A protein surface that mixes lysines and glutamates with small nonpolar patches poses an awkward chemical problem. Charged groups give up water reluctantly, so a binder has to compensate those it buries while also fitting the hydrocarbon between them. The largely helical site considered here, on a bacterial DUF1330 domain-containing protein, was such a surface, and the binder was an antibody Fv.

Target sequence: MKAYIIGRAIVKDKDKSAQYMPLAKKANEKFGGKYLARGGKYITKEGQEFDRNVIIEFPSFEKAKAAYESEEYKKALSILDDGMERLLVIVEGTE

Starting Fv: VH: QVQLQQSGTELKKPGASVKISCKATGYSITDHNMEWIKQRPGHGLEWIGEILVKYDVTNYNENFKGKATFTANTSSNTVYMQLSSLTSEDSAVYYCARLEFTGEFGYWGQGTLVTVSA VL: DIVMTQSQKFMSTSVGDRVSVTCKASQNIGNELAWYQEKPGQSPKTLIYSASTRHSGVPDRFTGSASGTDFTLTITNVQSEDLAEYFCQQNISLPETFGGGTKLEIK

All structures were modeled, and every effect on binding below is a prediction drawn from them, not a measurement. Residues are numbered sequentially along each chain. Each variant was made from, and compared with, the best design so far, called the template.

The first variant changed the heavy chain from L to W at position 52 and T to E at position 102. L52, in CDR-H2, had rested against target F31, and T102, in CDR-H3, had made a backbone hydrogen bond to target K75. Predicted binding was weaker. E102 kept that bond and W52 reached past target F31 to S70 and E72, but heavy-chain N33 lost its hydrogen bond to target E72. The bulky indole may have disturbed this polar contact, though the added glutamate could share the blame.

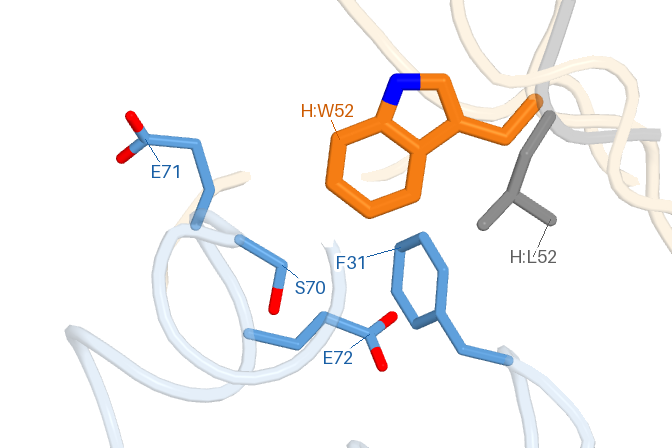
Heavy-chain L to W at position 52, with the old side chain gray, the new one orange, and target F31, S70, E71 and E72 blue. The close-ups each come from a single predicted structure, whose polar contacts are dashed; only those that persist from model to model count as bonds in the text.

Next came heavy-chain E to F at position 50 and G to R at position 103. E50 had formed a salt bridge with target K30, while G103 only grazed target K75. The calculation strongly disfavored the pair and could not place the antibody reliably. Removing an acid and adding a base plausibly suited these lysines poorly.

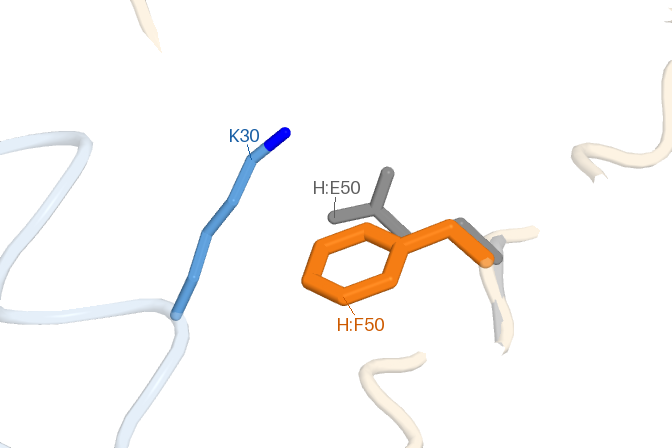
Heavy-chain E to F at position 50, overlaid on the template's pose beside target K30.

Heavy-chain T to M at position 102 was then paired with light-chain I to V at position 92. The threonine had bonded through its backbone to target K75, and the isoleucine had touched target P22. The predicted effect was positive, and both changes entered the template. Those contacts survived, and heavy-chain F101 gained packing against target K74. CDR-H3 may have settled more snugly, but neither change could be credited alone.

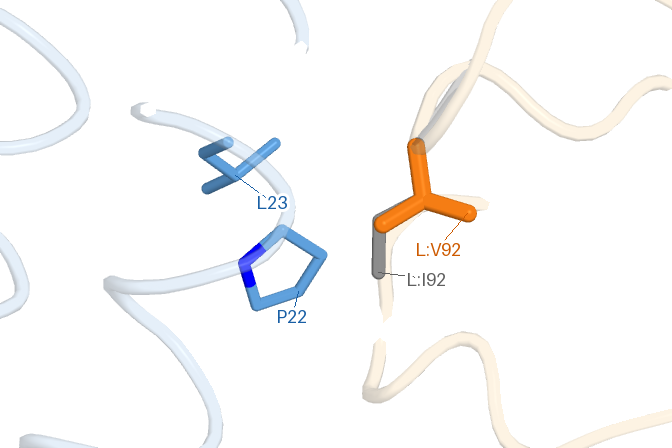
Light-chain I to V at position 92, near target P22 and L23.

The following variant combined heavy-chain E to L at position 50 and F to Q at position 101 with light-chain N to H at position 91 and V to S at position 92. E50 had paired with target K30, and F101 had lain against target E71, K74 and K75. N91 had made a backbone hydrogen bond to target K26, and V92 had touched target P22. Predicted binding was much weaker, with no dependable pose. Losing a salt bridge together with an aromatic surface was a likely cause.

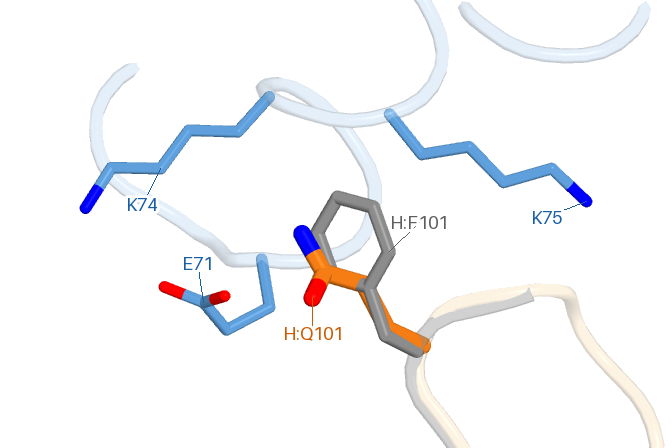
Heavy-chain F to Q at position 101, overlaid on the template's pose with target E71, K74 and K75.

Another variant made the heavy-chain changes N to Y at position 33 and L to F at position 52. N33 had hydrogen-bonded to target E72, and L52 had contacted target F31. This was predicted to diminish binding sharply, and the geometry of the complex was left uncertain. The rings may have crowded a spot where a small amide had satisfied the target's glutamate.

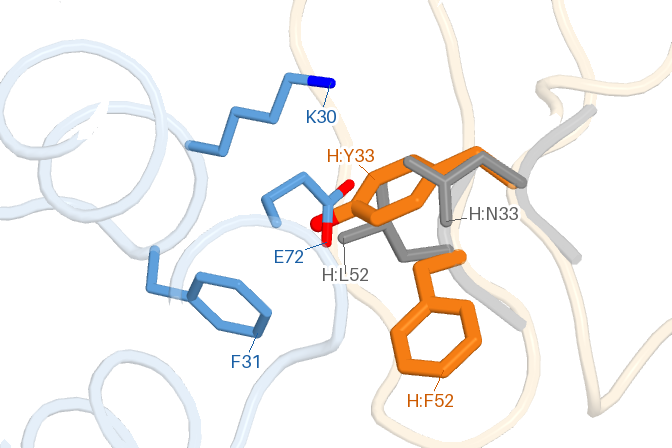
Heavy-chain N to Y at position 33 and L to F at position 52, overlaid on the template's pose with target K30, F31 and E72.

Heavy-chain L to E at position 99 came with light-chain G to I at position 30, S to A at position 93 and P to T at position 95. L99 had only brushed target K30 and E72, and S93 target K26, while G30 and P95 had no lasting contact. The calculation favored this variant, which became the template.

Heavy-chain E99 now formed a salt bridge with target K30, despite lying near the like charge of target E72. Light-chain I30 covered target Q19, P22 and L23, whereas A93 and T95 added no contacts. Packing was lost between heavy-chain V57 and target F31, heavy-chain N59 and target K30, and light-chain V92 and target P22. The new charge pair and nonpolar cover presumably outweighed those losses.

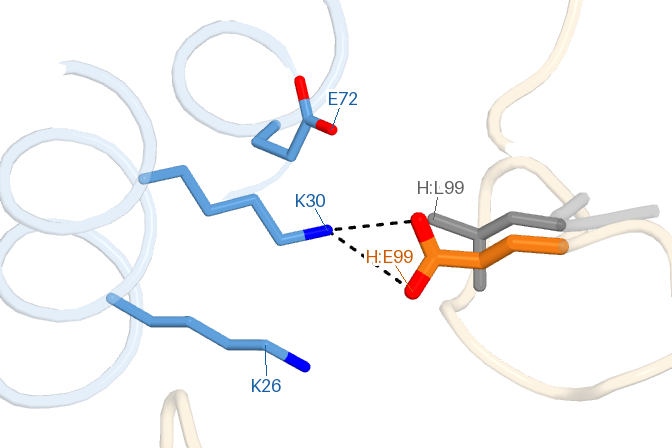
Heavy-chain L to E at position 99, among target K26, K30 and E72.

The next variant carried heavy-chain Y to W at position 55, N to L at position 59 and G to N at position 103, plus light-chain V to I at position 92. Y55 had rested on target F31 and A66, and N59 had hydrogen-bonded to the backbone of target K30. G103 had skimmed target K75, and V92 target P22 and K26. The predicted effect was negative.

W55 extended to target E69 and S70, L59 lay against target K30, N103 bonded to target K75, and I92 met target P22. Other contacts appeared too, but the hydrogen bond from position 59 vanished, as did packing of heavy-chain E50 on target K30, heavy-chain F101 on target E71 and light-chain I30 on target L23. The additions apparently did not repay what they displaced.

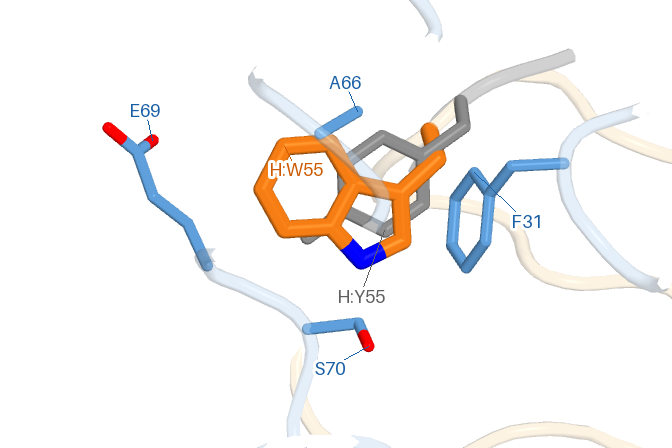
Heavy-chain Y to W at position 55, with target F31, A66, E69 and S70.

Heavy-chain L to F at position 52 was tried again, now with light-chain E to T at position 32, V to P at position 92 and L to V at position 94. L52 had touched target F31, and E32 had contacted target L23 and formed a salt bridge with target K75. V92 had sat at the margin of target P22 and K26, and L94 against target E29 and K30. Predicted binding was far weaker, and no trustworthy arrangement emerged. Loss of the acid may have mattered, as may proline's constraint on CDR-L3.

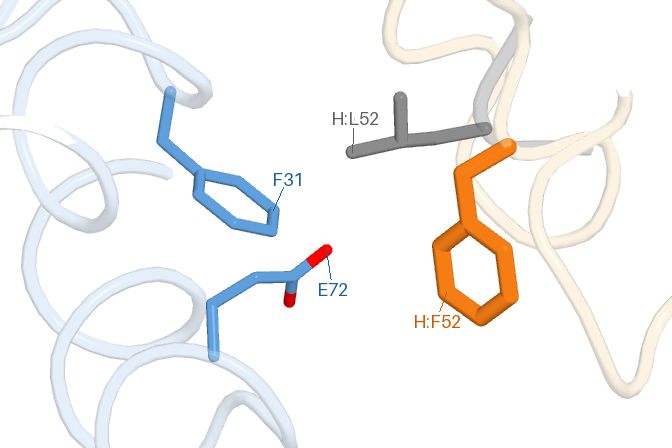
Heavy-chain L to F at position 52, overlaid on the template's pose near target F31 and E72.

Within CDR-H3, heavy-chain M to F at position 102 accompanied G to D at position 106. M102 had packed against target K75 and bonded to it through the backbone, while G106 had no stable contact. These changes were predicted to diminish binding. F102 preserved the methionine's interactions, D106 stayed off the target, and heavy-chain N59 regained packing on target K30, so the contacts did not explain the result.

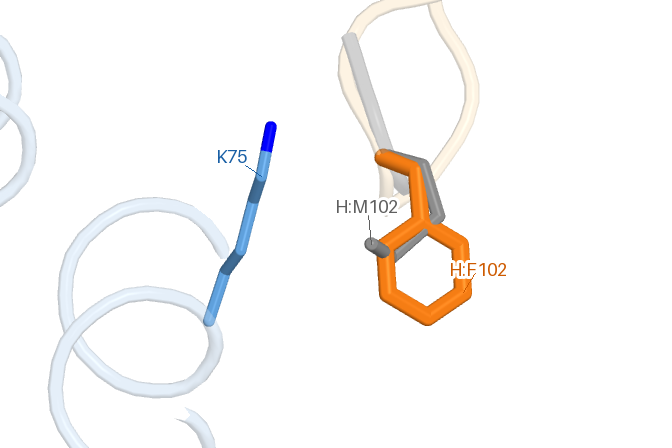
Heavy-chain M to F at position 102, beside target K75.

Heavy-chain E to D at position 99 was coupled with light-chain A to D at position 93. E99 had paired with target K30 close to target E72, and A93 had scarcely reached target K26. Predicted binding was essentially unchanged, and the template was retained. D99 kept the salt bridge, D93 sat near the like charge of target E29, and light-chain I30 slipped off target L23. Either acid seemed able to serve at position 99, although offsetting effects could not be excluded.

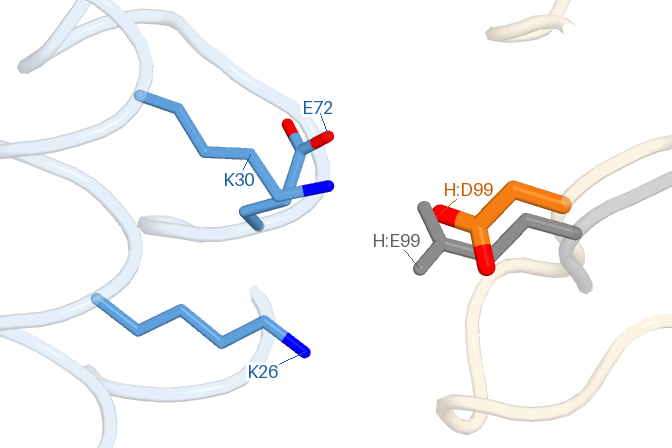
Heavy-chain E to D at position 99, with target K26, K30 and E72.

A further variant joined heavy-chain E to Y at position 50, Y to K at position 55 and F to Y at position 101 with light-chain N to D at position 91. On the target, these residues had respectively engaged K30, the F31 and A66 patch, E71 and K75, and K26. The calculation heavily disfavored the combination and gave no reliable complex. As in the other variants at position 50, an acid facing target K30 was gone, but lost aromatic cover of target F31 could also have contributed.

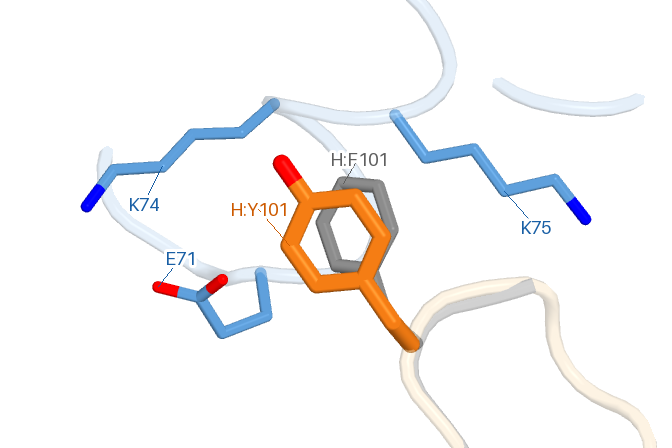
Heavy-chain F to Y at position 101, overlaid on the template's pose with target E71, K74 and K75.

Heavy-chain L to N at position 52, Y to L at position 55 and F to W at position 101 were then tested with light-chain E to S at position 96. L52 and Y55 had shared target F31, F101 had met target E71 and K75, and E96 had formed a salt bridge with target K26. The predicted effect was strongly negative, with the binding mode unresolved. Thinner nonpolar cover and a lysine deprived of its partner were both reasonable explanations.

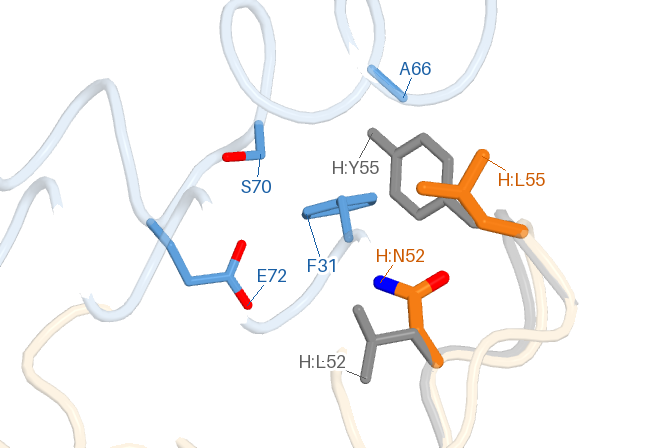
Heavy-chain Y to L at position 55 and L to N at position 52, overlaid on the template's pose with target F31, A66, S70 and E72.

Heavy-chain M to W at position 102 was combined with light-chain T to K at position 53. M102 had held target K75 by packing and a backbone hydrogen bond, while T53, in CDR-L2, made no persistent contact. The pair was predicted to boost binding and was carried forward. W102 kept the same interactions, and K53 did not engage the target. The indole may have covered the lysine's hydrocarbon stem better, but the contacts showed no clear cause, and the earlier phenylalanine variant argued against a simple preference for rings.

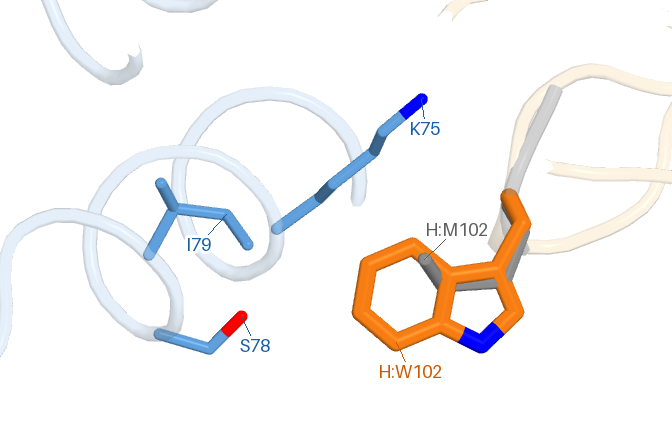
Heavy-chain M to W at position 102, near target K75, S78 and I79.

This template received heavy-chain Y to V at position 55 and F to Y at position 101. Y55 had spanned target F31 and A66, and F101 target E71, K74 and K75. Predicted binding became much weaker. V55 retained only target F31, and Y101 only target K75. Valine was probably too short for its patch, and the added hydroxyl may have shifted the ring at position 101.

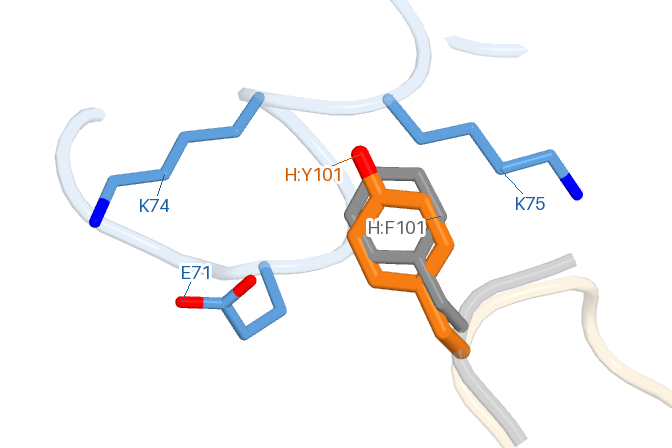
Heavy-chain F to Y at position 101, with target E71, K74 and K75.

Next, heavy-chain E to T at position 99, F to D at position 101 and G to E at position 103 went in with light-chain N to R at position 31. E99 had paired with target K30, and F101 had covered target E71, K74 and K75. G103 and N31 had lightly touched target K75 and Q19, respectively. The variant was strongly disfavored by the calculation.

E103 formed salt bridges with target K26 and K30, but T99 and R31 made no lasting contact, D101 merely grazed target K75, and heavy-chain W102 lost its backbone bond to that lysine. New charge pairs apparently could not make up for the loop's lost grip.

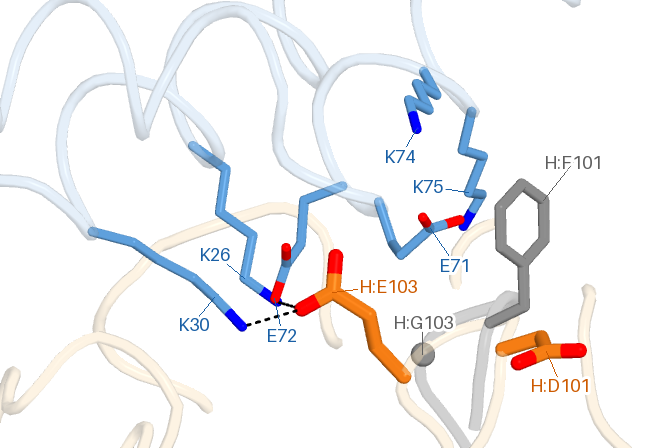
Heavy-chain G to E at position 103 and F to D at position 101, with target K26, K30, E71, E72, K74 and K75.

Heavy-chain V to L at position 57 and F to E at position 101 were combined with light-chain I to G at position 30 and L to A at position 94. V57 had leaned on target K63, and F101 on target E71, K74 and K75. I30 had covered target Q19, P22 and L23, and L94 target E29 and K30. A large negative effect was predicted, without a credible pose. Most of these changes stripped away nonpolar surface, which likely loosened the fit of both chains.

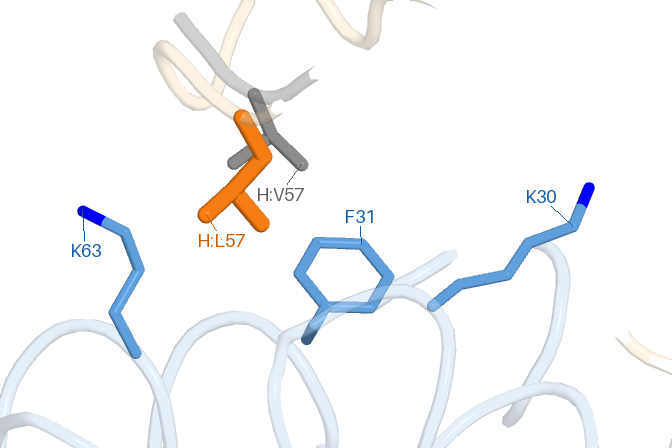
Heavy-chain V to L at position 57, overlaid on the template's pose with target K30, F31 and K63.

Heavy-chain G to N at position 103 was also paired with light-chain I to S at position 30. G103 had brushed target K75, while I30 had spread across target Q19, P22 and L23. Predicted binding was weaker. N103 touched target K26 and hydrogen-bonded to target K75, but S30 kept only target P22. Heavy-chain Y55 and V57 exchanged some partners, and heavy-chain F101 lost target K74. Reduced light-chain packing was a plausible cause, although both variants containing N103 were disfavored.

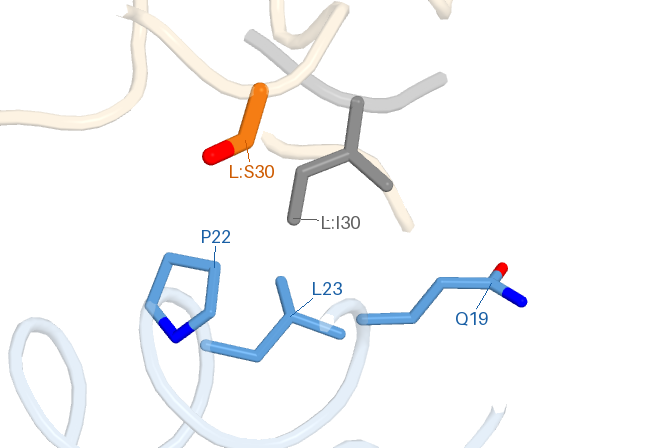
Light-chain I to S at position 30, with target Q19, P22 and L23.

The best design overall was the template that acquired heavy-chain W102 and light-chain K53. It also carried heavy-chain E99 and light-chain I30, V92, A93 and T95. Its predicted binding was far stronger than that of the starting Fv, and its interface was modeled with confidence.

Final Fv: VH: QVQLQQSGTELKKPGASVKISCKATGYSITDHNMEWIKQRPGHGLEWIGEILVKYDVTNYNENFKGKATFTANTSSNTVYMQLSSLTSEDSAVYYCAREEFWGEFGYWGQGTLVTVSA VL: DIVMTQSQKFMSTSVGDRVSVTCKASQNIINELAWYQEKPGQSPKTLIYSASKRHSGVPDRFTGSASGTDFTLTITNVQSEDLAEYFCQQNVALTETFGGGTKLEIK

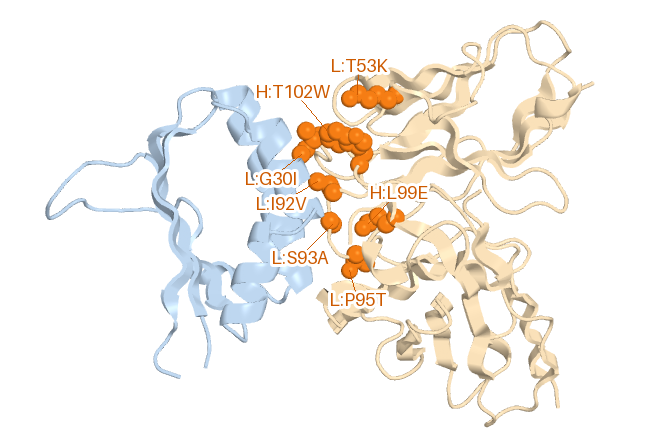
The whole final complex, with the target pale blue, the binder pale orange, and side chains that differ from the start as orange spheres.

Because changes always came in groups, the lessons for single positions remained inferences. The predictions favored acids facing the target's lysines: heavy-chain E50 and either E or D at position 99 for target K30, light-chain E96 for target K26, and light-chain E32 for target K75. Hydrogen bonds supported these, from heavy-chain N33 to target E72, heavy-chain N59 to the backbone of target K30, and the backbone of light-chain N91 to target K26.

Around those polar contacts, the predictions favored well-fitted nonpolar side chains. Heavy-chain F101 lay across target E71, K74 and K75, with heavy-chain W102 also on that last lysine, while heavy-chain L52 and Y55 covered target F31. Light-chain I30 covered target Q19, P22 and L23, and light-chain L94 met target E29 and K30. The calculation disfavored variants that removed the paired acids, replaced heavy-chain F101 even with another aromatic residue, enlarged heavy-chain positions 33 or 52, or trimmed the packing side chains, and new contacts elsewhere did not make up for such losses.